Designing an antibody Fv against a Lactobacillus Txe/YoeB family addiction module toxin

Target: MDLIWTDRAWNEYLTWYSKGESKIVKRINKLIEDIKRHPYTGIGRPEGMQKDSQHRWARRVTHSDRLVYCIEDHRLVIYSCMTHYEGFKNDK

Starting Fv, numbered sequentially along each chain: VH: QVQLVESGPEMRKPGESLKISCKTSGYISSKYLIAWVRQLPGKGLQWMGIIIPNTGQTRYHPSVQGHVTMSTDSSLTTAYLQWSSLKASDTGIYYCARVKLYLPGLILFVSWGQGTLVTVSS VL: DIQLTQSPDSLAVSLGERATINCKSSQSLFDSEVNRNYLAWYQHKSGQPPKLLFFWATTRASGVSDRFSGSGSGTDFTLTIDNLQAEDVALYYCQHTSYFNPNFGQGTKLEIK

Here is the predicted structure of the unmutated complex.
Amino acid sequence: MDLIWTDRAWNEYLTWYSKGESKIVKRINKLIEDIKRHPYTGIGRPEGMQKDSQHRWARRVTHSDRLVYCIEDHRLVIYSCMTHYEGFKNDK
Amino acid sequence: QVQLVESGPEMRKPGESLKISCKTSGYISSKYLIAWVRQLPGKGLQWMGIIIPNTGQTRYHPSVQGHVTMSTDSSLTTAYLQWSSLKASDTGIYYCARVKLYLPGLILFVSWGQGTLVTVSS
Amino acid sequence: DIQLTQSPDSLAVSLGERATINCKSSQSLFDSEVNRNYLAWYQHKSGQPPKLLFFWATTRASGVSDRFSGSGSGTDFTLTIDNLQAEDVALYYCQHTSYFNPNFGQGTKLEIK
């Protein structure tokens, strides 16, 4: 399965690295490897993002940060990995 | 074909400034990082630091923090290693390398420049 | 910081024989979640840039001869060169590939006996 990083996700991943957050970088890598094996189950409390037109999923990176991803055409696309996704809050 | 081409040999006196370069070609990607690795006389390879060309962010080995500066050009194809004040102990060979950051086992130096000899003597 | 100690510091081996280079890590490099060791090997021939030989301790990089093999796990790792040829004369380095402080071993010089 090919791994694709959006520019946002890649810059957030490199920001964790540049800050010296080794545990967080390792956590993200472990989440990605787990997603490749079982995209919708496993570590990090996988959760489908309701009302998302791209059918994205999230897994926990830290208490406040999520790995947001999607599987499309046998590709794993990473959309973000630093900020908690709030896609379920009211449209305002 | 990926290539890293470093600037030529340099001779300097202690206290002088120097900027050496590493030009990448063949494959240019914001998904790769550039590292600098040195070999001092009678020593093995020593990692100096990594630069993220797309953002300009850097991470230095503590032994060179504050002594060198890494940067890139605006086209993101050339990385630089710079001293504001050289020491005789800086004499050595300086390699740039492409870094693959995402693989299990993460910091791999996957492509290397040919090395720049820097000689610092009175 | 993780320290890597190579042995021997230098080694002389006859053509056609086997060379063995050891690398010991001060901490385990094994990650049980991905079942991999975070160790790489490099070859550094005189007048050439370093070349990646192995990663994950045992995975051969592209273009590396089948005469080379990597083995070991945890804290103890080995690079083996079978049927030694003159072109194998080089310095050999192990390197841990940890995210924040990659370090090399001190190197092992391989020569023809």

All structures and binding changes described here are computed predictions, not measurements.

The first variant combines heavy L33T and I107S. L33, in CDR-H1, rests against target L14 and Y17, and I107, in CDR-H3, also touches Y17. According to the structural model, the pair decreases binding. No reliable pose emerges, but smaller, polar side chains plausibly cover this hydrophobic patch less well. The starting design remains the running best.

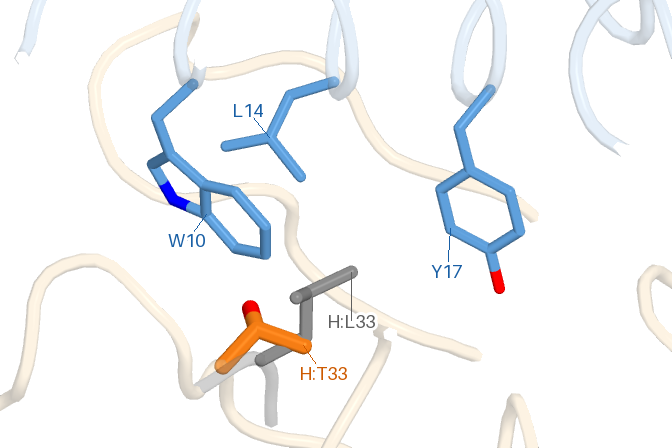
Heavy L33T near target W10, L14 and Y17, with the old side chain gray, the new one orange and target residues blue. Here and below, any dashes link polar atoms that lie close in one sampled model; the text follows the consensus of the predictions, so the two can differ.

Heavy I52Q changes a CDR-H2 residue that packs against target L14. The resulting complex is likely much tighter than with the running best. Glutamine keeps the L14 contact, packs against target T15, and hydrogen-bonds to T15 and the target N11 backbone. Its long side chain and amide tip seem to suit a helix face that mixes nonpolar and polar groups. I52Q is carried forward.

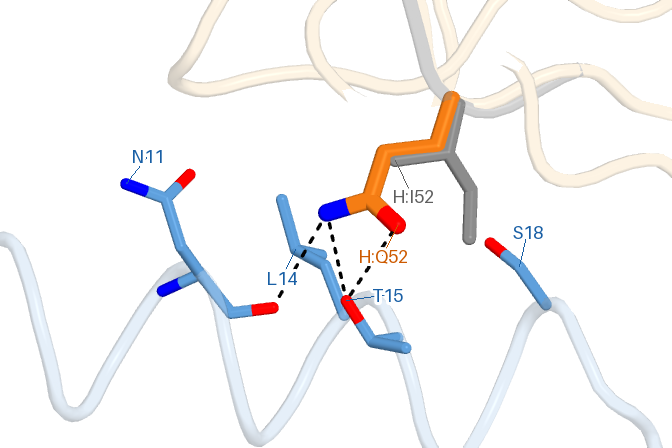
Heavy I52Q with target N11, L14, T15 and S18, the old binder overlaid on the new pose.

Next, heavy L33M alters the leucine against target L14 and Y17, while heavy N54S replaces a CDR-H2 residue hydrogen-bonded to target N11. With these mutations, the binder is predicted to bind far less strongly. The pose is too uncertain to show why, and both are dropped.

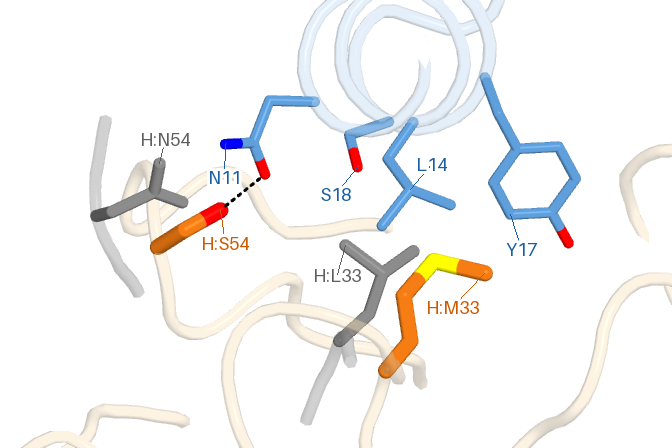
Heavy L33M and N54S near target N11, L14, Y17 and S18.

Heavy Q52V replaces the glutamine that contacts target N11, L14 and T15. The modelled complex is much less tight than the running best. The pose shifts, and valine packs against target L14 and Y17 without either hydrogen bond. Hydrophobic contact alone appears insufficient here, so Q52 stays.

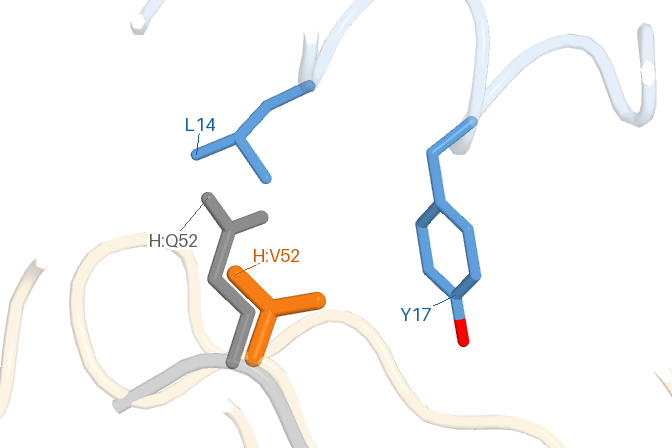
Heavy Q52V with target L14 and Y17, the old binder overlaid on the new pose.

Heavy N54Y puts an aromatic ring in place of the asparagine hydrogen-bonded to target N11. Predicted recognition of the target is essentially intact. Tyrosine packs against N11, perhaps making up for the lost bond. With no clear gain, N54 is retained.

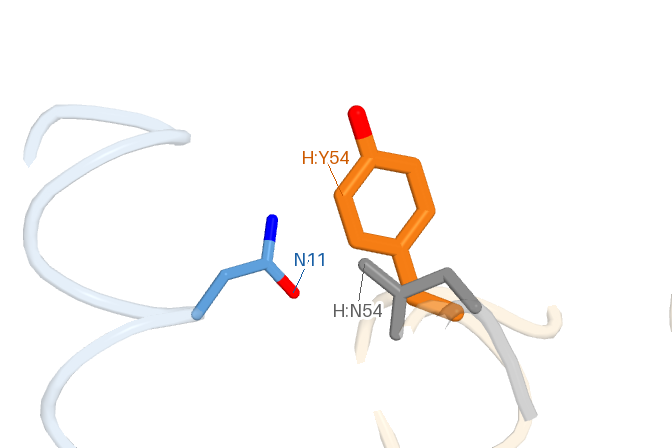
Heavy N54Y beside target N11.

Heavy Q52V now comes with light F100S. Q52 contacts target N11, L14 and T15, while F100, in CDR-L3, lies against target G20 and S22 and makes a backbone hydrogen bond to Y17. Per the model, binding moves sharply downward. Valine keeps only the L14 contact, and serine merely grazes target Y17 and S22. Q52V is costly alone, so the effect of F100S is unclear. Neither is kept.

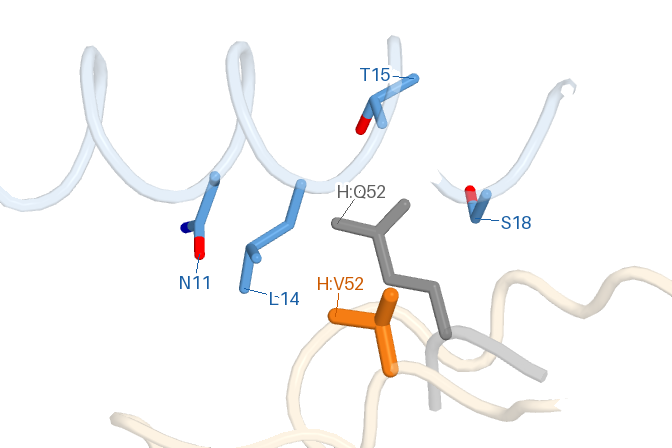
Heavy Q52V with target N11, L14, T15 and S18.

Heavy Y32P changes a CDR-H1 residue that only brushes target L14. According to the structural model, it greatly decreases binding. There is no dependable pose, and so small a contact hardly explains the loss. Proline may distort the loop, or the tyrosine ring may support it. Y32 stays.

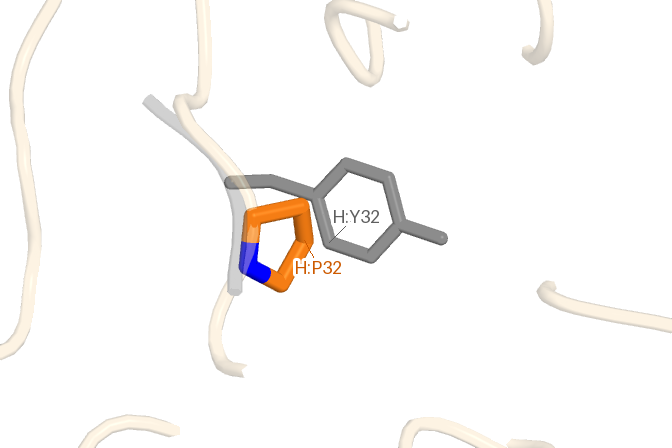
Heavy Y32P, with no target residue close enough to draw.

Heavy Q57E and R59L both lie in CDR-H2. Q57 packs against target S18 and K19, while R59 touches target Y17 and G20 and hydrogen-bonds to Y17, including its backbone. This complex is likely far looser than with the running best. Glutamate keeps the packing but forms no salt bridge to K19, and leucine makes only glancing contact. Losing arginine's reach and hydrogen bonds is a plausible cause, though the added negative charge may also matter. Both are discarded.

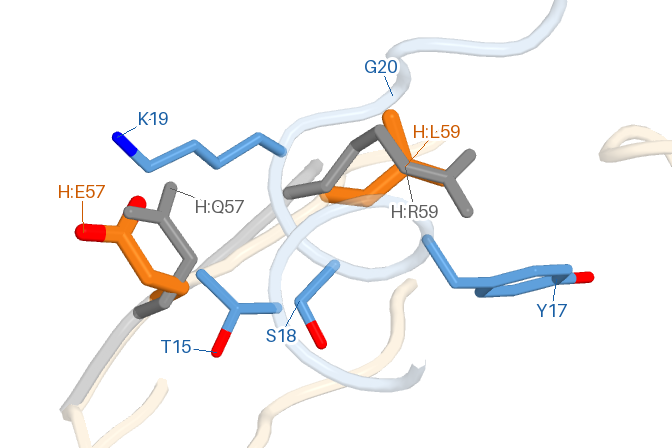
Heavy Q57E and R59L with target T15, Y17, S18, K19 and G20.

Heavy Q52T puts a short polar residue where glutamine contacts target N11, L14 and T15. So mutated, the binder is expected to bind much less strongly. Threonine touches L14 and hydrogen-bonds to target S18, but loses N11 and T15. Together with isoleucine and valine, it suggests that this position needs length as well as polarity. Q52 is retained.

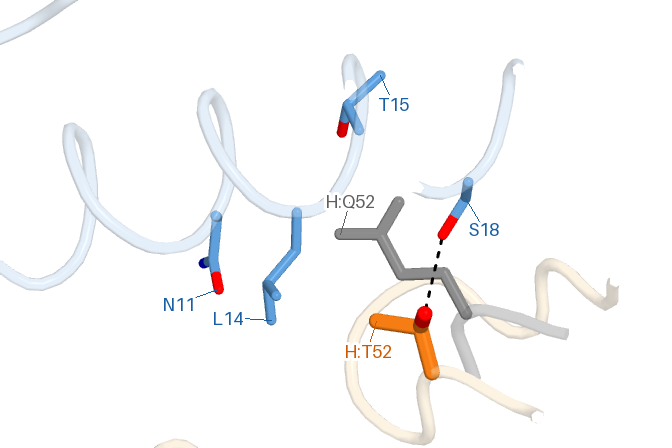
Heavy Q52T with target N11, L14, T15 and S18.

Heavy L33F enlarges the residue against target L14 and Y17, and light Y99L changes a CDR-L3 residue lying against target V25 and K26. The predicted complex is far less tight than the running best, and no trustworthy pose is found. All three replacements of L33 accompany such losses, hinting at a snug fit for leucine, but each comes with a second mutation. The pair is dropped.

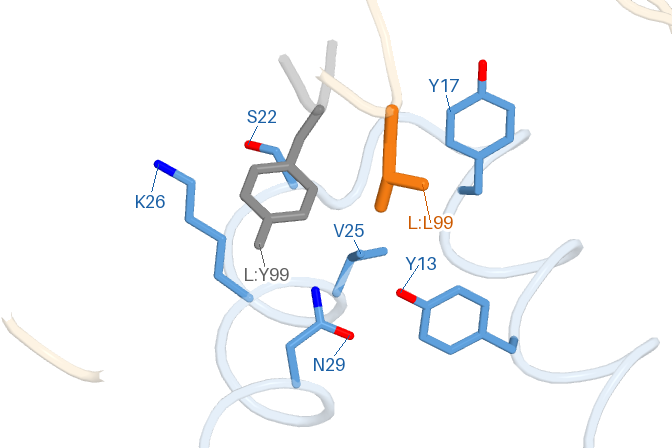
Light Y99L near target Y17, S22, V25, K26 and N29.

Heavy I50N replaces a CDR-H2 residue packed against target Y17 and S18, and heavy P104N a CDR-H3 residue that grazes target N29. Modelled recognition is about unchanged. The new asparagines only brush Y17 and N29, respectively. These positions may be tolerant, or small gains nearby may offset the lost packing. The running best stands.

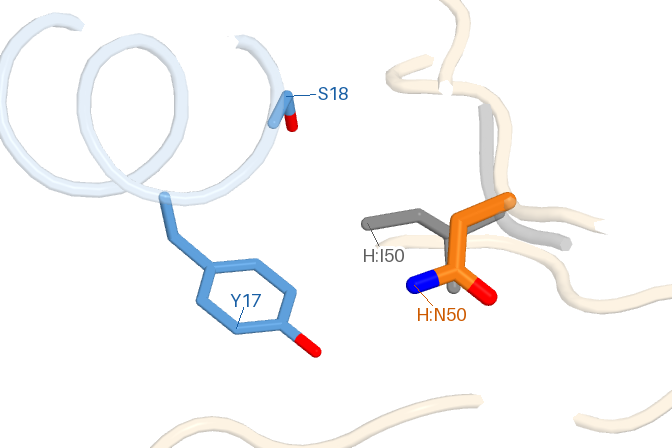
Heavy I50N with target Y17 and S18.

Heavy L101F and I107P both lie in CDR-H3. L101 sits against target W10, Y13, L14 and Y17, and I107 against Y17. Per the model, binding moves upward. Both new residues keep the same partners. Phenylalanine may fill this largely aromatic patch better, and proline may stiffen the loop, but their effects cannot be separated. Both join the running best.

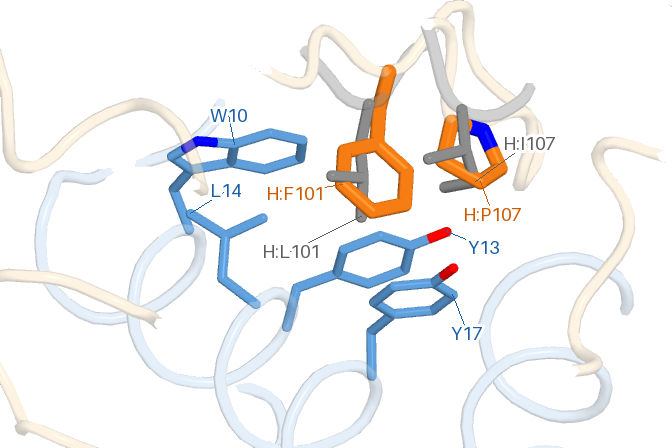
Heavy L101F and I107P with target W10, Y13, L14 and Y17.

The next variant pairs heavy Y32N and R59T. Y32 grazes target L14, while R59 now packs against target S18 and G20 and hydrogen-bonds to the Y17 backbone. According to the structural model, the pair decreases binding. Asparagine still brushes L14, and threonine bonds to the backbone of S18 and G20 instead. Arginine's packing or tyrosine's support of the loop may be missed. Neither mutation is kept.

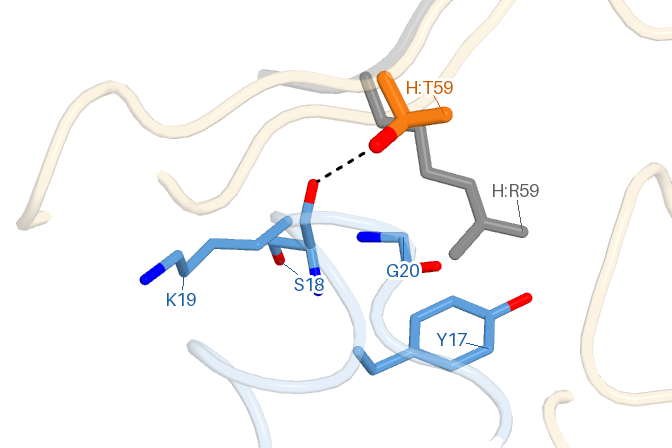
Heavy R59T with target Y17, S18, K19 and G20.

Heavy S30I changes a CDR-H1 residue in faint contact with target N11 and L14, and heavy L103V shortens a CDR-H3 residue packed against target W5, W10 and Y13. The complex is likely looser than with the running best. Isoleucine touches target D7, while valine has no lasting target contact. Valine is probably too short for the aromatic cluster, although a nonpolar group beside D7 may also cost something. Both are dropped.

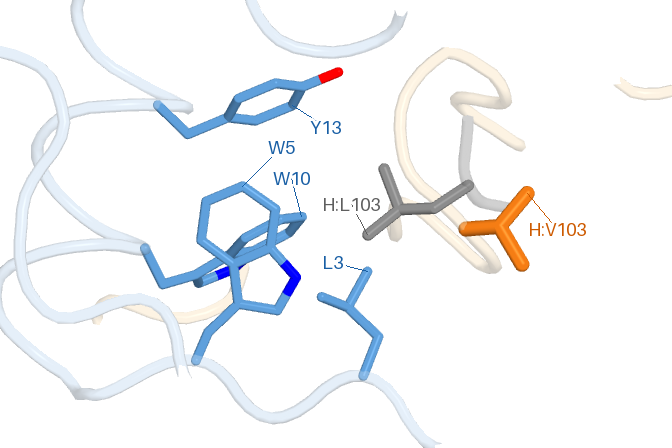
Heavy L103V with target L3, W5, W10 and Y13.

Heavy L108T changes a CDR-H3 residue with no persistent target contact, and light Y99D replaces a tyrosine that now packs against target S22, V25 and K26 and hydrogen-bonds to N29. With these mutations, the binder is predicted to bind more strongly. Threonine still makes no steady contact and aspartate only grazes S22, so their own contacts do not explain the gain. Elsewhere, heavy K31 gains a salt bridge to target D7, and heavy L33 and Q52 engage target S18. The binder may settle better, or the negative charge may suit the nearby target lysines. Both are carried forward.

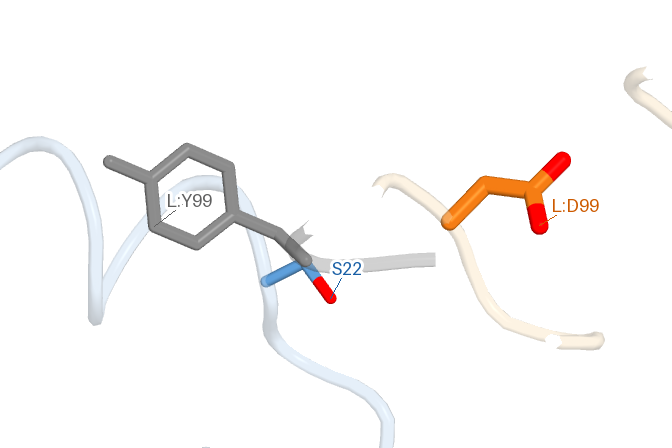
Light Y99D with target S22, the old binder overlaid on the new pose.

Heavy N54Y returns, paired with heavy F101S. N54 hydrogen-bonds to target N11, and F101 lies against target W10, Y13, L14 and Y17. The computed complex is much less tight than the running best. Tyrosine again packs against N11, but serine only skims W10 and Y13, and heavy G105 and L106 lose contacts too. Since N54Y was neutral in an earlier background, losing the ring at 101 is the likelier cause. Neither is kept.

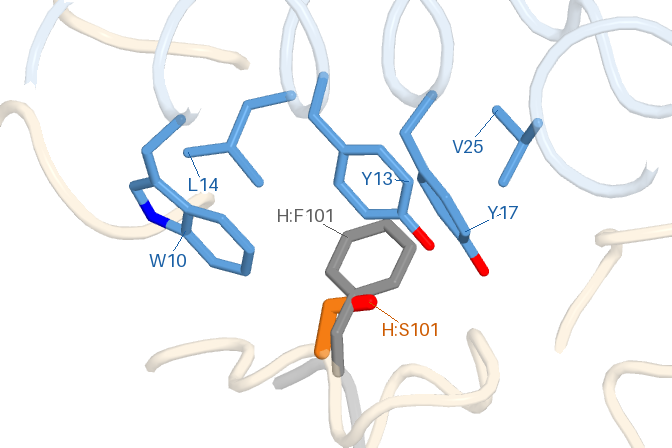
Heavy F101S with target W10, Y13, L14, Y17 and V25.

The best design overall carries heavy I52Q, L101F, I107P and L108T with light Y99D, and is predicted to bind far better than the start.

Final Fv: VH: QVQLVESGPEMRKPGESLKISCKTSGYISSKYLIAWVRQLPGKGLQWMGIIQPNTGQTRYHPSVQGHVTMSTDSSLTTAYLQWSSLKASDTGIYYCARVKFYLPGLPTFVSWGQGTLVTVSS VL: DIQLTQSPDSLAVSLGERATINCKSSQSLFDSEVNRNYLAWYQHKSGQPPKLLFFWATTRASGVSDRFSGSGSGTDFTLTIDNLQAEDVALYYCQHTSDFNPNFGQGTKLEIK

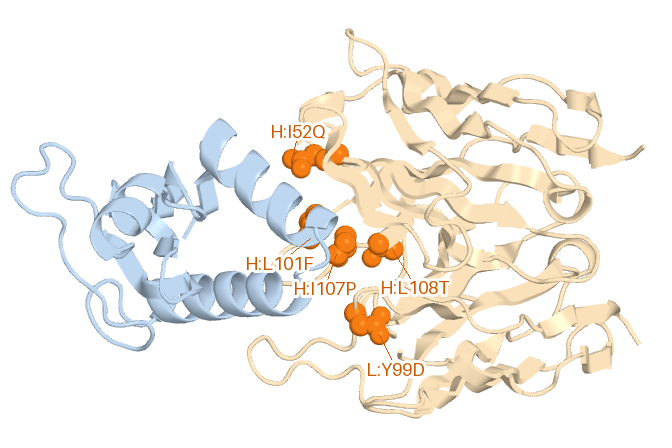
The final complex, with the target pale blue, the binder pale orange and side chains that differ from the start as orange spheres.

The predictions favor a binder that covers target W10, Y13, L14 and Y17 with substantial hydrophobic side chains: phenylalanine at heavy 101, leucine at heavy 103, which also reaches target W5, and leucine at heavy 33. Heavy L106 and P107 add packing against Y17. Beside this patch, they favor long polar side chains. The clearest case, supported by single mutations, is glutamine at heavy 52, which packs against target L14 while bonding to N11 and T15. Arginine at heavy 59 appears to suit the target backbone at Y17 and S18. At the edges, heavy K31 pairs with target D7 and light E33 with target K30, though neither binder residue was varied.

Heavy 54 accepts asparagine or tyrosine, heavy 50 and 104 tolerate asparagine together, and light 99 need not be aromatic. The predictions argue against short, branched residues at heavy 52 and proline at heavy 32. On the weaker evidence of paired mutations, they also argue against replacing heavy L33 or R59, or shrinking the side chains at heavy 101 and 103.